Reading mutations in a minibinder against a Kentron PIN domain protein

The starting design is a 63-residue minibinder that lays two helices against a predicted nucleic acid-binding protein with a PIN domain, from unclassified Candidatus Kentron. The structures are predictions and every binding outcome is inferred from them, with nothing measured.

Target sequence: MDVRSFTAGTPFSLRNAVRHAAGEVDAGCGAWKDSNWSTFEGRGLSIRAPDYSQILDMKQRIYIETSIPSSYYTLRADEESRTVMNWTRRWWSETAPNFTLVTGPPVIAELRQGACAAATEQRLSLLNDAELLDTTDHVREVANIYIKKRVMPKDPNGDALHLALASAHRVDVLLTWNCQHLANPNKMEHIRRVNHELGLPMPLLMTPLNYLS

Starting binder: MSKEEKKELLKKVYKFQLGAAEREKERMLAKGVDPEDAEETYQEKVEDAKDAYEFQLKQIEAA

In silico complex, binder last:
């Protein structure tokens, strides 16, 4: 289900739609003069719809998978874990501002399974401003297809669901440290083929390392 | 970042992923998973980490 039924804008967060008051005037999309708002029946037909391209953030959308907040607030002190943490934090500082952040219910659930309540709270706080994608029936159907076609492991609440959320919601990038099932170059062509059969785009499957050049 | 700096960072990411695979195996054994199944899962994770490392290394060298 598309929760953002804007006629001129891109799909986006609820915040982008609710800011108001959409009654505020804006500039813009070529629909102003051609606004046959036949879906509006009132006398307010002279009231122009806001320019949704200015309200809708045209930034690409990036799905933050569980391993990203977990690495940002790692509990491990070893050099490799601290290095991954530092790269994750650098990506968050330098690159995240270029994106609209999204995440999904399985990320929240996985973070809450952590043993340290303080770390869980910190990790969840990174996602406070991210859009929470809806696990619709279509998303679950896509996840089940990934499992059936052996694209993803059999857990319907795990990596198959992460990929299905990103794909079905047409997210531009899935960001993860998981190179086994998600950022795995050996799986990318199979994922692309299955998404094409489903009529879905394929998100770029990236780690923070791929962005810092 | 220079290619050499990127390669060094990639090596540390690779070692992190090997450590994570070993820790997951330990968690599986602690939960009573059959040792042969835990070892198979571990080796799959190690192979995937190696493949990702080699793929990313080729991307760095090609740039």
């Amino acid at each position: 289900m598309d929760v953002r039924s804007f006629t001129a804008g891109t799909p986006f967060s609820l915040r982008n739609a609710v800011r108001h008051a959409a009654g505020e005037v804006d500039a813009g999309c070529g629909a102003w003069k051609d606004s046959n708002w036949s879906t509006f029946e009132g006398r307010g037909l002279s009231i122009r719809a806001p320019d949704y391209s200015q309200i809708l953030d045209m930034k690409q959308r990036i799905y933050i998978e569980t391993s990203i907040p977990s690495s940002y607030y790692t509990l491990r002190a070893d050099e490799e874990s601290r290095t991954v943490m530092n790269w994750t934090r650098r990506w968050w500082s330098e690159t995240a501002p270029n994106f609209t952040l999204v995440t999904g219910p399985p990320v929240i659930a996985e973070l809450r399974q952590g043993a340290c309540a303080a770390a869980t709270e910190q990790r969840l706080s990174l996602l406070n401003d991210a859009e929470l994608l809806d696990t619709t029936d279509h998303v679950r159907e896509v996840a089940n297809i990934y499992i059936k076609k052996r694209v993803m492991p059999k857990d319907p609440n795990g990596d198959a669901l992460h990929l299905a959320l990103a794909s079905a919601h047409r997210v531009d990038v899935l960001l993860t440290w998981n190179c086994q099932h998600l950022a795995n170059p050996n799986k990318m062509e199979h994922i692309r083929r299955v998404n094409h059969e489903l009529g879905l785009p394929m998100p770029l499957l990236m780690t923070p390392l791929n962005y810092l050049s | 970042m220079s290619k050499e700096e990127k390669k060094e960072l990639l090596k540390k990411v690779y070692k992190f992923q090997l450590g994570a695979a070993e820790r997951e195996k330990e968690r599986m054994l602690a939960k009573g998973v059959d040792p042969e199944d835990a070892e198979e899962t571990y080796q799959e994770k190690v192979e995937d980490a190696k493949d990702a490392y080699e793929f990313q290394l080729k991307q760095i060298e090609a740039a």

Below, residues numbered up to 63 belong to the binder, and higher numbers to the target. On the first helix, Leu9, Val13 and Phe16 cover a largely hydrophobic surface that includes target Val84, Trp87, Trp177 and Leu209, while Lys12 pairs with Glu79. The second helix runs along the target loop around Cys179 and Gln180. The starting design is the initial running best.

The first variant is L9W+A52E. Leu9 rests against target Trp87 and Leu209, and Ala52, on the second helix, against Cys179. Predicted binding is sharply reduced. No reliable pose emerges, so crowding by the tryptophan or burial of the glutamate's charge are only guesses.

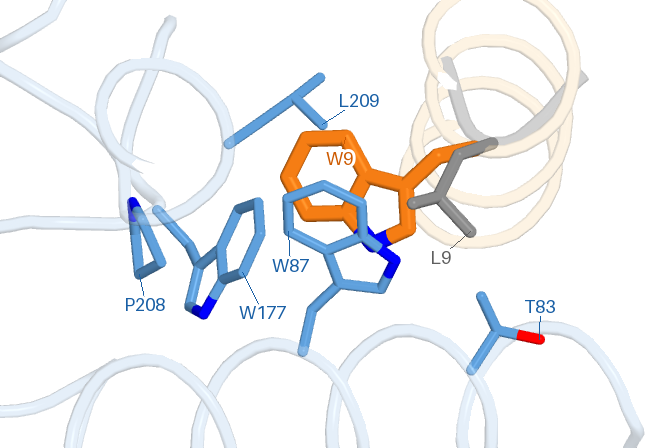
L9W overlaid on the earlier pose, with the old side chain gray, the new one orange and target residues, including Trp87 and Leu209, blue. Only one of the repeated predictions is pictured each time, with dashes for its possible hydrogen bonds; some don't hold up in repeat predictions, and the text doesn't count them.

L9M+K12N changes the same leucine along with Lys12, which forms a salt bridge to target Glu79 and touches Thr83. It underperforms in silico. The pose shifts, Met9 keeps only Trp87, and Asn12 keeps only Thr83. Losing either the hydrophobic contact or the charge pair could explain this.

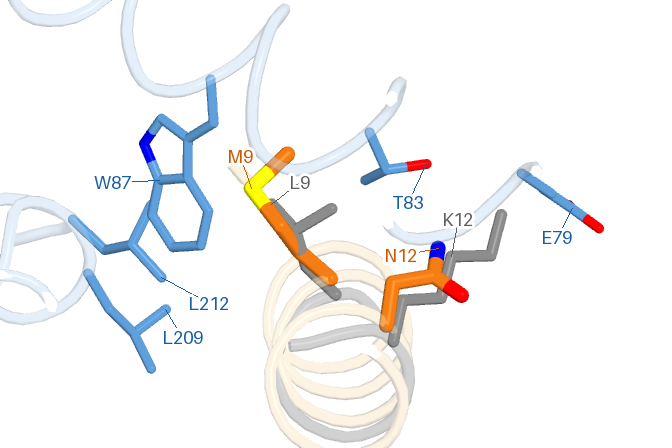
L9M+K12N beside target Glu79, Thr83, Trp87 and Leu209.

R23D+A49L replaces Arg23, which lies against target Arg76 despite their like charges, and Ala49, which grazes Cys179. The variant comes out far behind in the prediction. In a shifted pose, Asp23 forms a salt bridge with Arg76 and Leu49 only brushes Gln180. These contacts don't explain the drop.

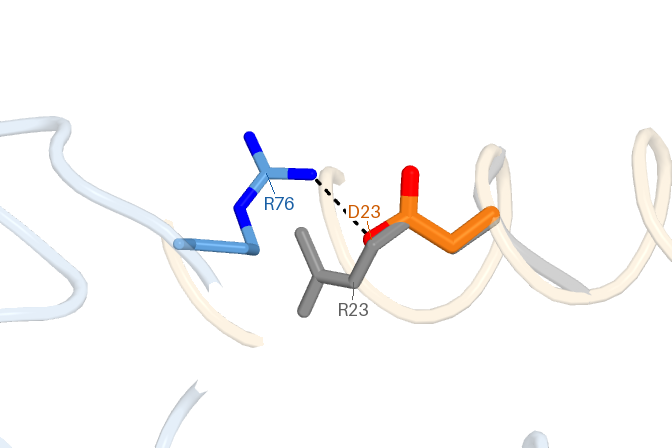
R23D near target Arg76, with the old binder overlaid on the new pose.

M1W+L9W puts tryptophans in place of two residues that both touch target Trp87. The modelled interaction gets much weaker, and there is no dependable pose. Both variants containing Trp9 behave this way, suggesting too little room for the ring, though neither tests it alone.

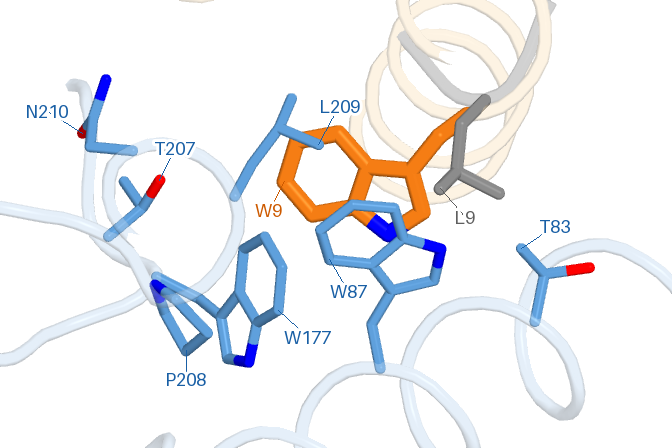
L9W overlaid on the earlier pose, near target Trp87, Trp177 and Leu209.

R23M+A49Q returns to the arginine beside target Arg76 and the alanine near Cys179. It underperforms badly in silico. Met23 still lies against Arg76, but the pose moves, and Leu10 and Ala52 lose their contacts with Leu209 and Cys179. The lost packing may outweigh any relief from charge repulsion.

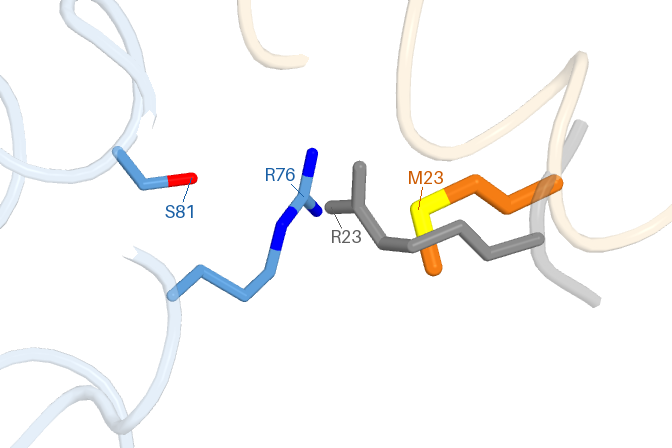
R23M with target Arg76 and Ser81.

In F16R+K45L, the outgoing phenylalanine covers target Glu80, Ser81 and Val84, and the lysine hydrogen-bonds to Gln180. Predicted binding is reduced. Arg16 keeps Val84 and finds a hydrogen bond to Ser71, while Leu45 touches Gln180 but cannot hydrogen-bond through its side chain. The new polar contact is probably a poor trade for the ring's broad coverage and the lysine's bond.

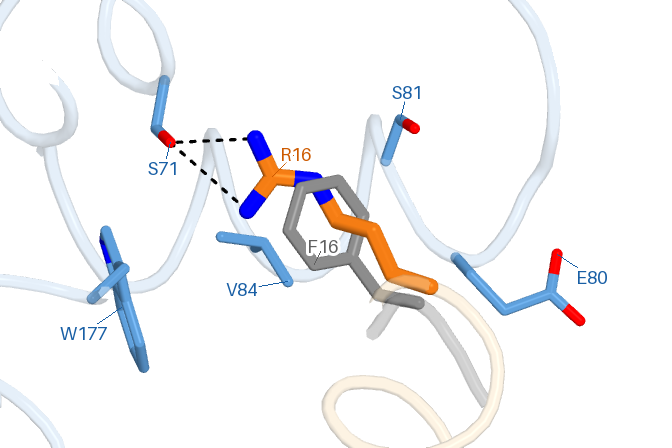
F16R among target Ser71, Glu80, Ser81 and Val84.

R23D+D51Q combines the charge reversal opposite target Arg76 with a change to Asp51, which hydrogen-bonds to Asn186. This one falls far behind in the prediction. Asp23 again pairs with Arg76, and Gln51 keeps the hydrogen bond and adds packing. The contacts look favorable and leave the result unexplained.

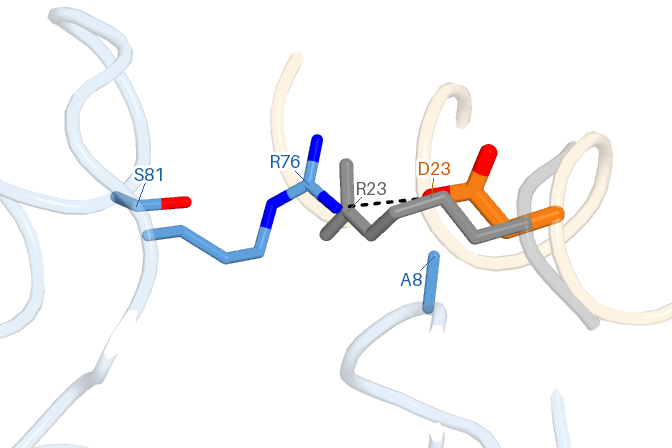
R23D beside target Arg76 and Ser81.

Q17N+R23E shortens Gln17, which bonds to the backbone of target Trp177 and touches Cys179, and again puts an acid opposite Arg76. Predicted binding is greatly reduced, with no trustworthy pose. Asparagine may not reach the backbone. Every Arg23 replacement has also fared poorly, though always alongside another mutation.

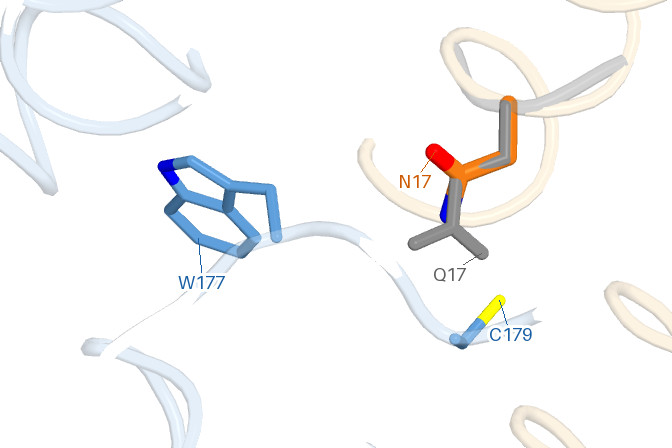
Q17N overlaid on the earlier pose, by target Trp177 and Cys179.

D48S+A52N alters neighbors on the second helix that lie against target Gln180 and Cys179, respectively. It outperforms the starting design in silico and becomes the running best. Both new residues keep those partners. Val13 gains Leu209 as Leu10 loses it, and Gln17 loses its backbone bond. Small polar side chains may suit this loop, but the contacts show no clear cause.

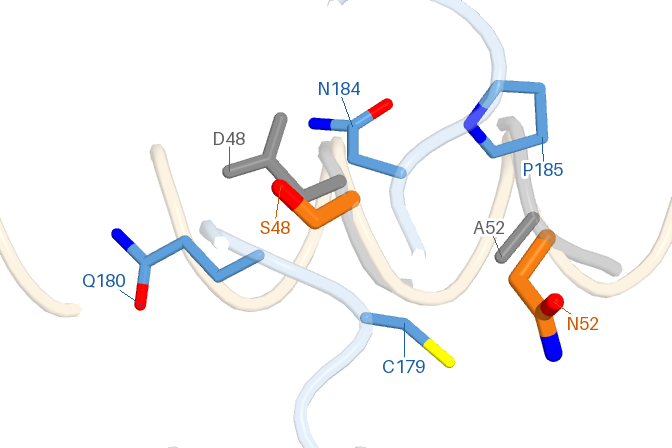
D48S+A52N along target Cys179, Gln180, Asn184 and Pro185.

S48D+Q56K restores the aspartate where Ser48 touches target Gln180, and replaces Gln56, which hydrogen-bonds to Asn210. The modelled interaction gets stronger, so both mutations are carried forward with Asn52. The pose shifts, and Asp48 now hydrogen-bonds to His181 and forms a salt bridge with Lys187, while Lys56 only grazes Asn210. Phe16 reaches Trp177 and Gln17 regains its backbone bond, though Lys45 loses its bond to Gln180. The starting design also had Asp48, so the gain plausibly reflects a new seating that lets the carboxylate find partners.

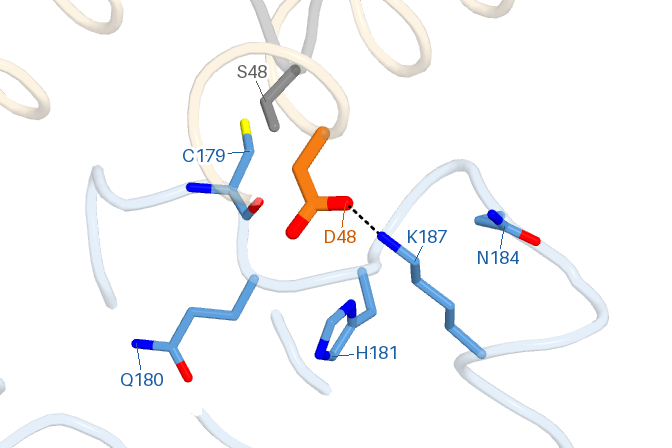
S48D with target Gln180, His181 and Lys187.

E44K+D48M replaces that aspartate along with Glu44, which lightly touches target Pro153, His181 and Lys187. It comes out behind in the prediction. Met48 lies against Gln180 and His181 without the polar bonds, and Lys44 sits near the like charge of Arg150. This positively charged patch seems to prefer acids.

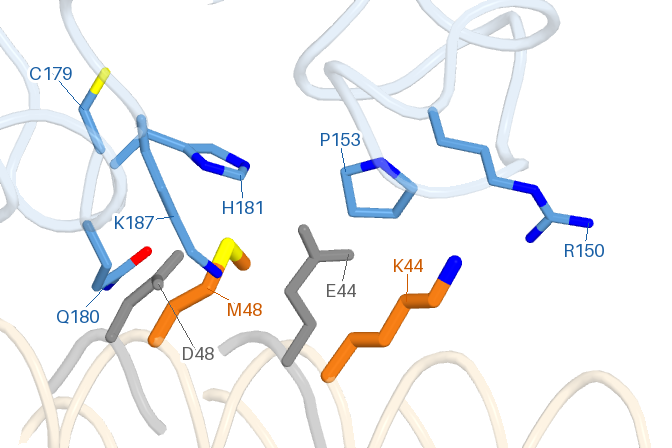
E44K+D48M near target Arg150, Gln180, His181 and Lys187.

K12F+K15M removes two first-helix lysines. Both touch target Glu80, and Lys12 also contacts Thr83 and pairs with Glu79. Predicted binding is heavily reduced, and no convincing pose is found. Hydrophobic side chains likely leave these two glutamates without a countercharge.

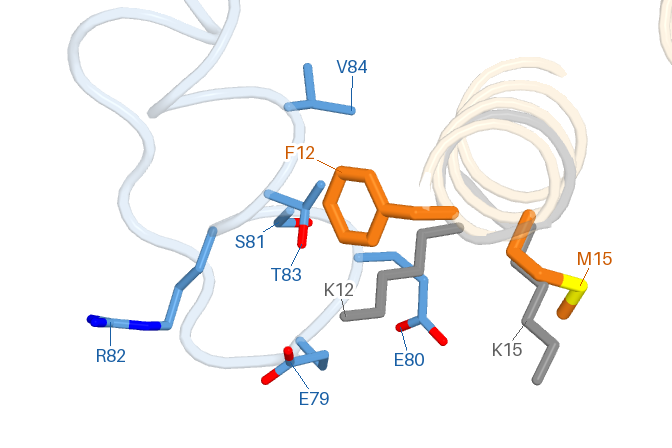
K12F+K15M overlaid on the earlier pose, beside target Glu79, Glu80 and Thr83.

E47W+K56N changes two second-helix residues that only skim target Lys187 and Asn210, respectively. The variant substantially underperforms in silico. Neither replacement makes a lasting contact, the pose shifts, Phe16 leaves Trp177, and Asp37 loses Lys154. Residues at the edge may help set how the whole binder sits.

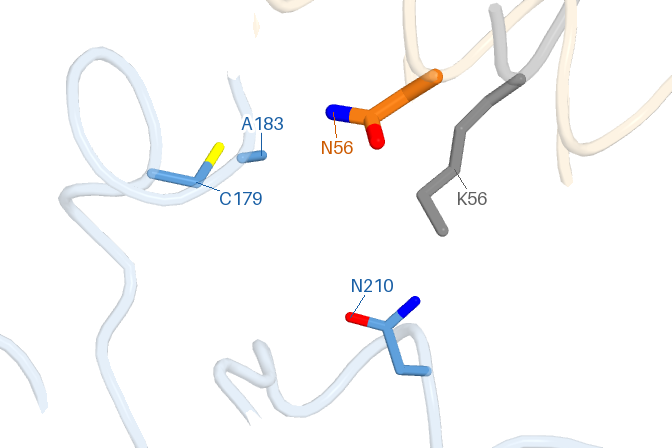
K56N near target Cys179, Ala183 and Asn210.

D37Q+D48Q neutralizes two aspartates, which form salt bridges with target Lys154 and Lys187, respectively. The modelled interaction becomes far weaker. Gln37 hardly reaches Lys154, and Gln48 merely rests on Gln180, without the His181 bond. Losing two charge pairs at once is the likely cost.

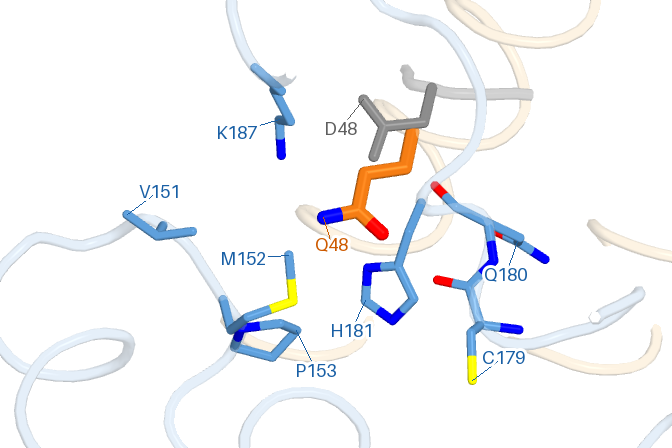
D48Q beside target Gln180, His181 and Lys187.

V13I+D51R enlarges Val13, which sits against target Trp177 and Leu209, and reverses the charge of Asp51, now only brushing Ala183 and Asn184. Predicted binding is reduced. Ile13 keeps the same partners and Arg51 lies against Ala183, but Glu40 loses a salt bridge to Arg150. That loss may matter, and the extra bulk at 13 finds no new partner.

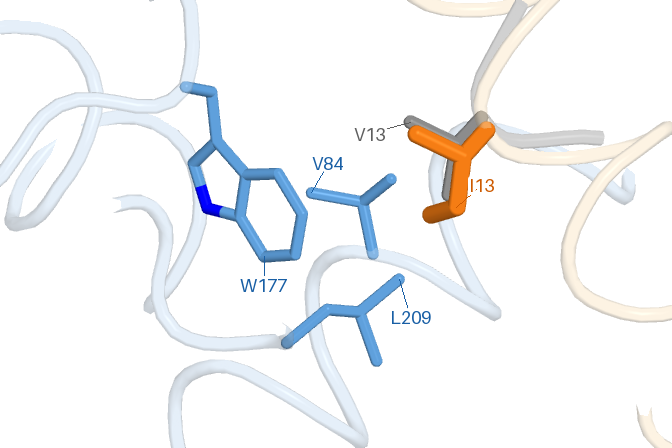
V13I among target Val84, Trp177 and Leu209.

L9E+F55V changes the leucine against target Trp87 and Leu209 and the second-helix phenylalanine against Ala183. It finishes far behind in the prediction, without a reliable pose. Placing a charge on that hydrophobic surface is probably costly, and the smaller valine may give up packing too.

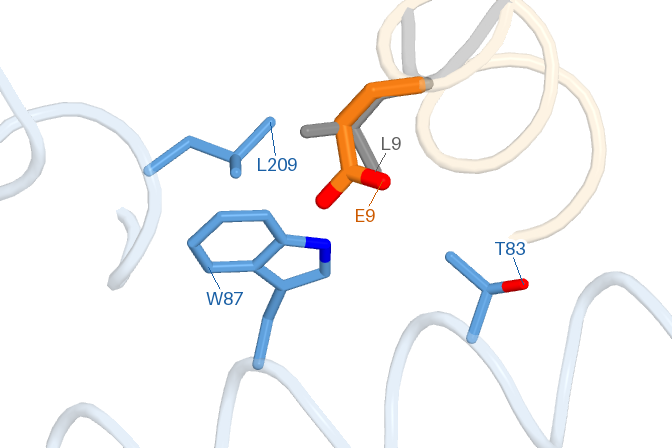
L9E overlaid on the earlier pose, by target Thr83, Trp87 and Leu209.

E24N+K45R changes two residues near target Asp159: Glu24 brings a like charge close to it, and Lys45 forms a salt bridge with it. The variant comes out ahead in the prediction and becomes the running best. In a shifted pose, Asn24 has no steady contact, while Arg45 keeps the bridge and adds packing on Asn178. Asp37 loses its bridge to Lys154. Less repulsion and the broader arginine group could both contribute.

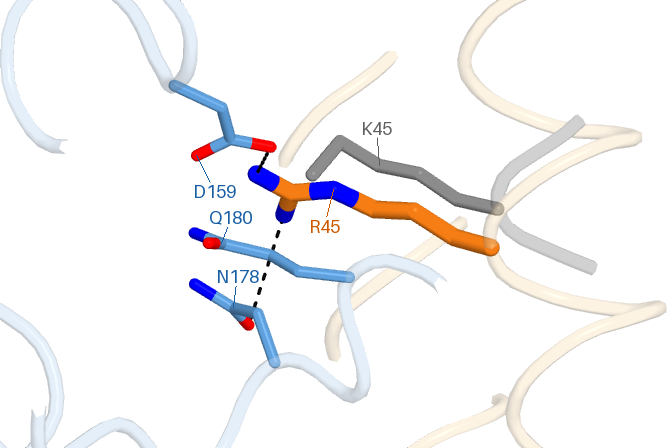
K45R with target Asp159, Asn178 and Gln180.

That variant is the overall best. It carries E24N+K45R+A52N+Q56K relative to the start, and its predicted binding is greatly improved, with a confidently modelled interface.

Final binder: MSKEEKKELLKKVYKFQLGAAERNKERMLAKGVDPEDAEETYQERVEDAKDNYEFKLKQIEAA

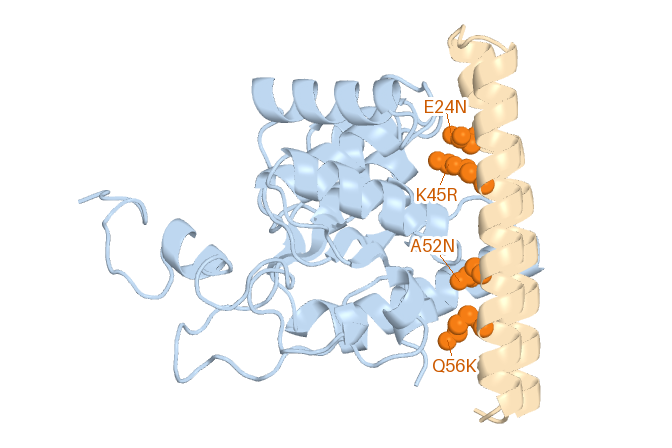
The final complex, with the target pale blue, the binder pale orange and side chains that differ from the start as orange spheres.

Since the mutations came in pairs, the preferences at single positions are inferences. On the first helix, the predictions favor Leu9, Val13 and Phe16 over the target's hydrophobic surface, lysines at 12 and 15 facing Glu79 and Glu80, and Gln17 reaching the Trp177 backbone. Around target Asp159 they favor a neutral residue at 24 and arginine at 45. Further along the second helix, they favor Asp48 against His181 and Lys187, supported by Glu47, with Asn52 on Cys179 and Lys56 at the edge.

The predictions argue against bulk or charge at position 9, hydrophobic replacements for the two lysines, and stripping acids from the face opposite target Arg150 and Lys187. They also favor leaving Arg23 alone, even though its closeness to target Arg76 looks like a flaw.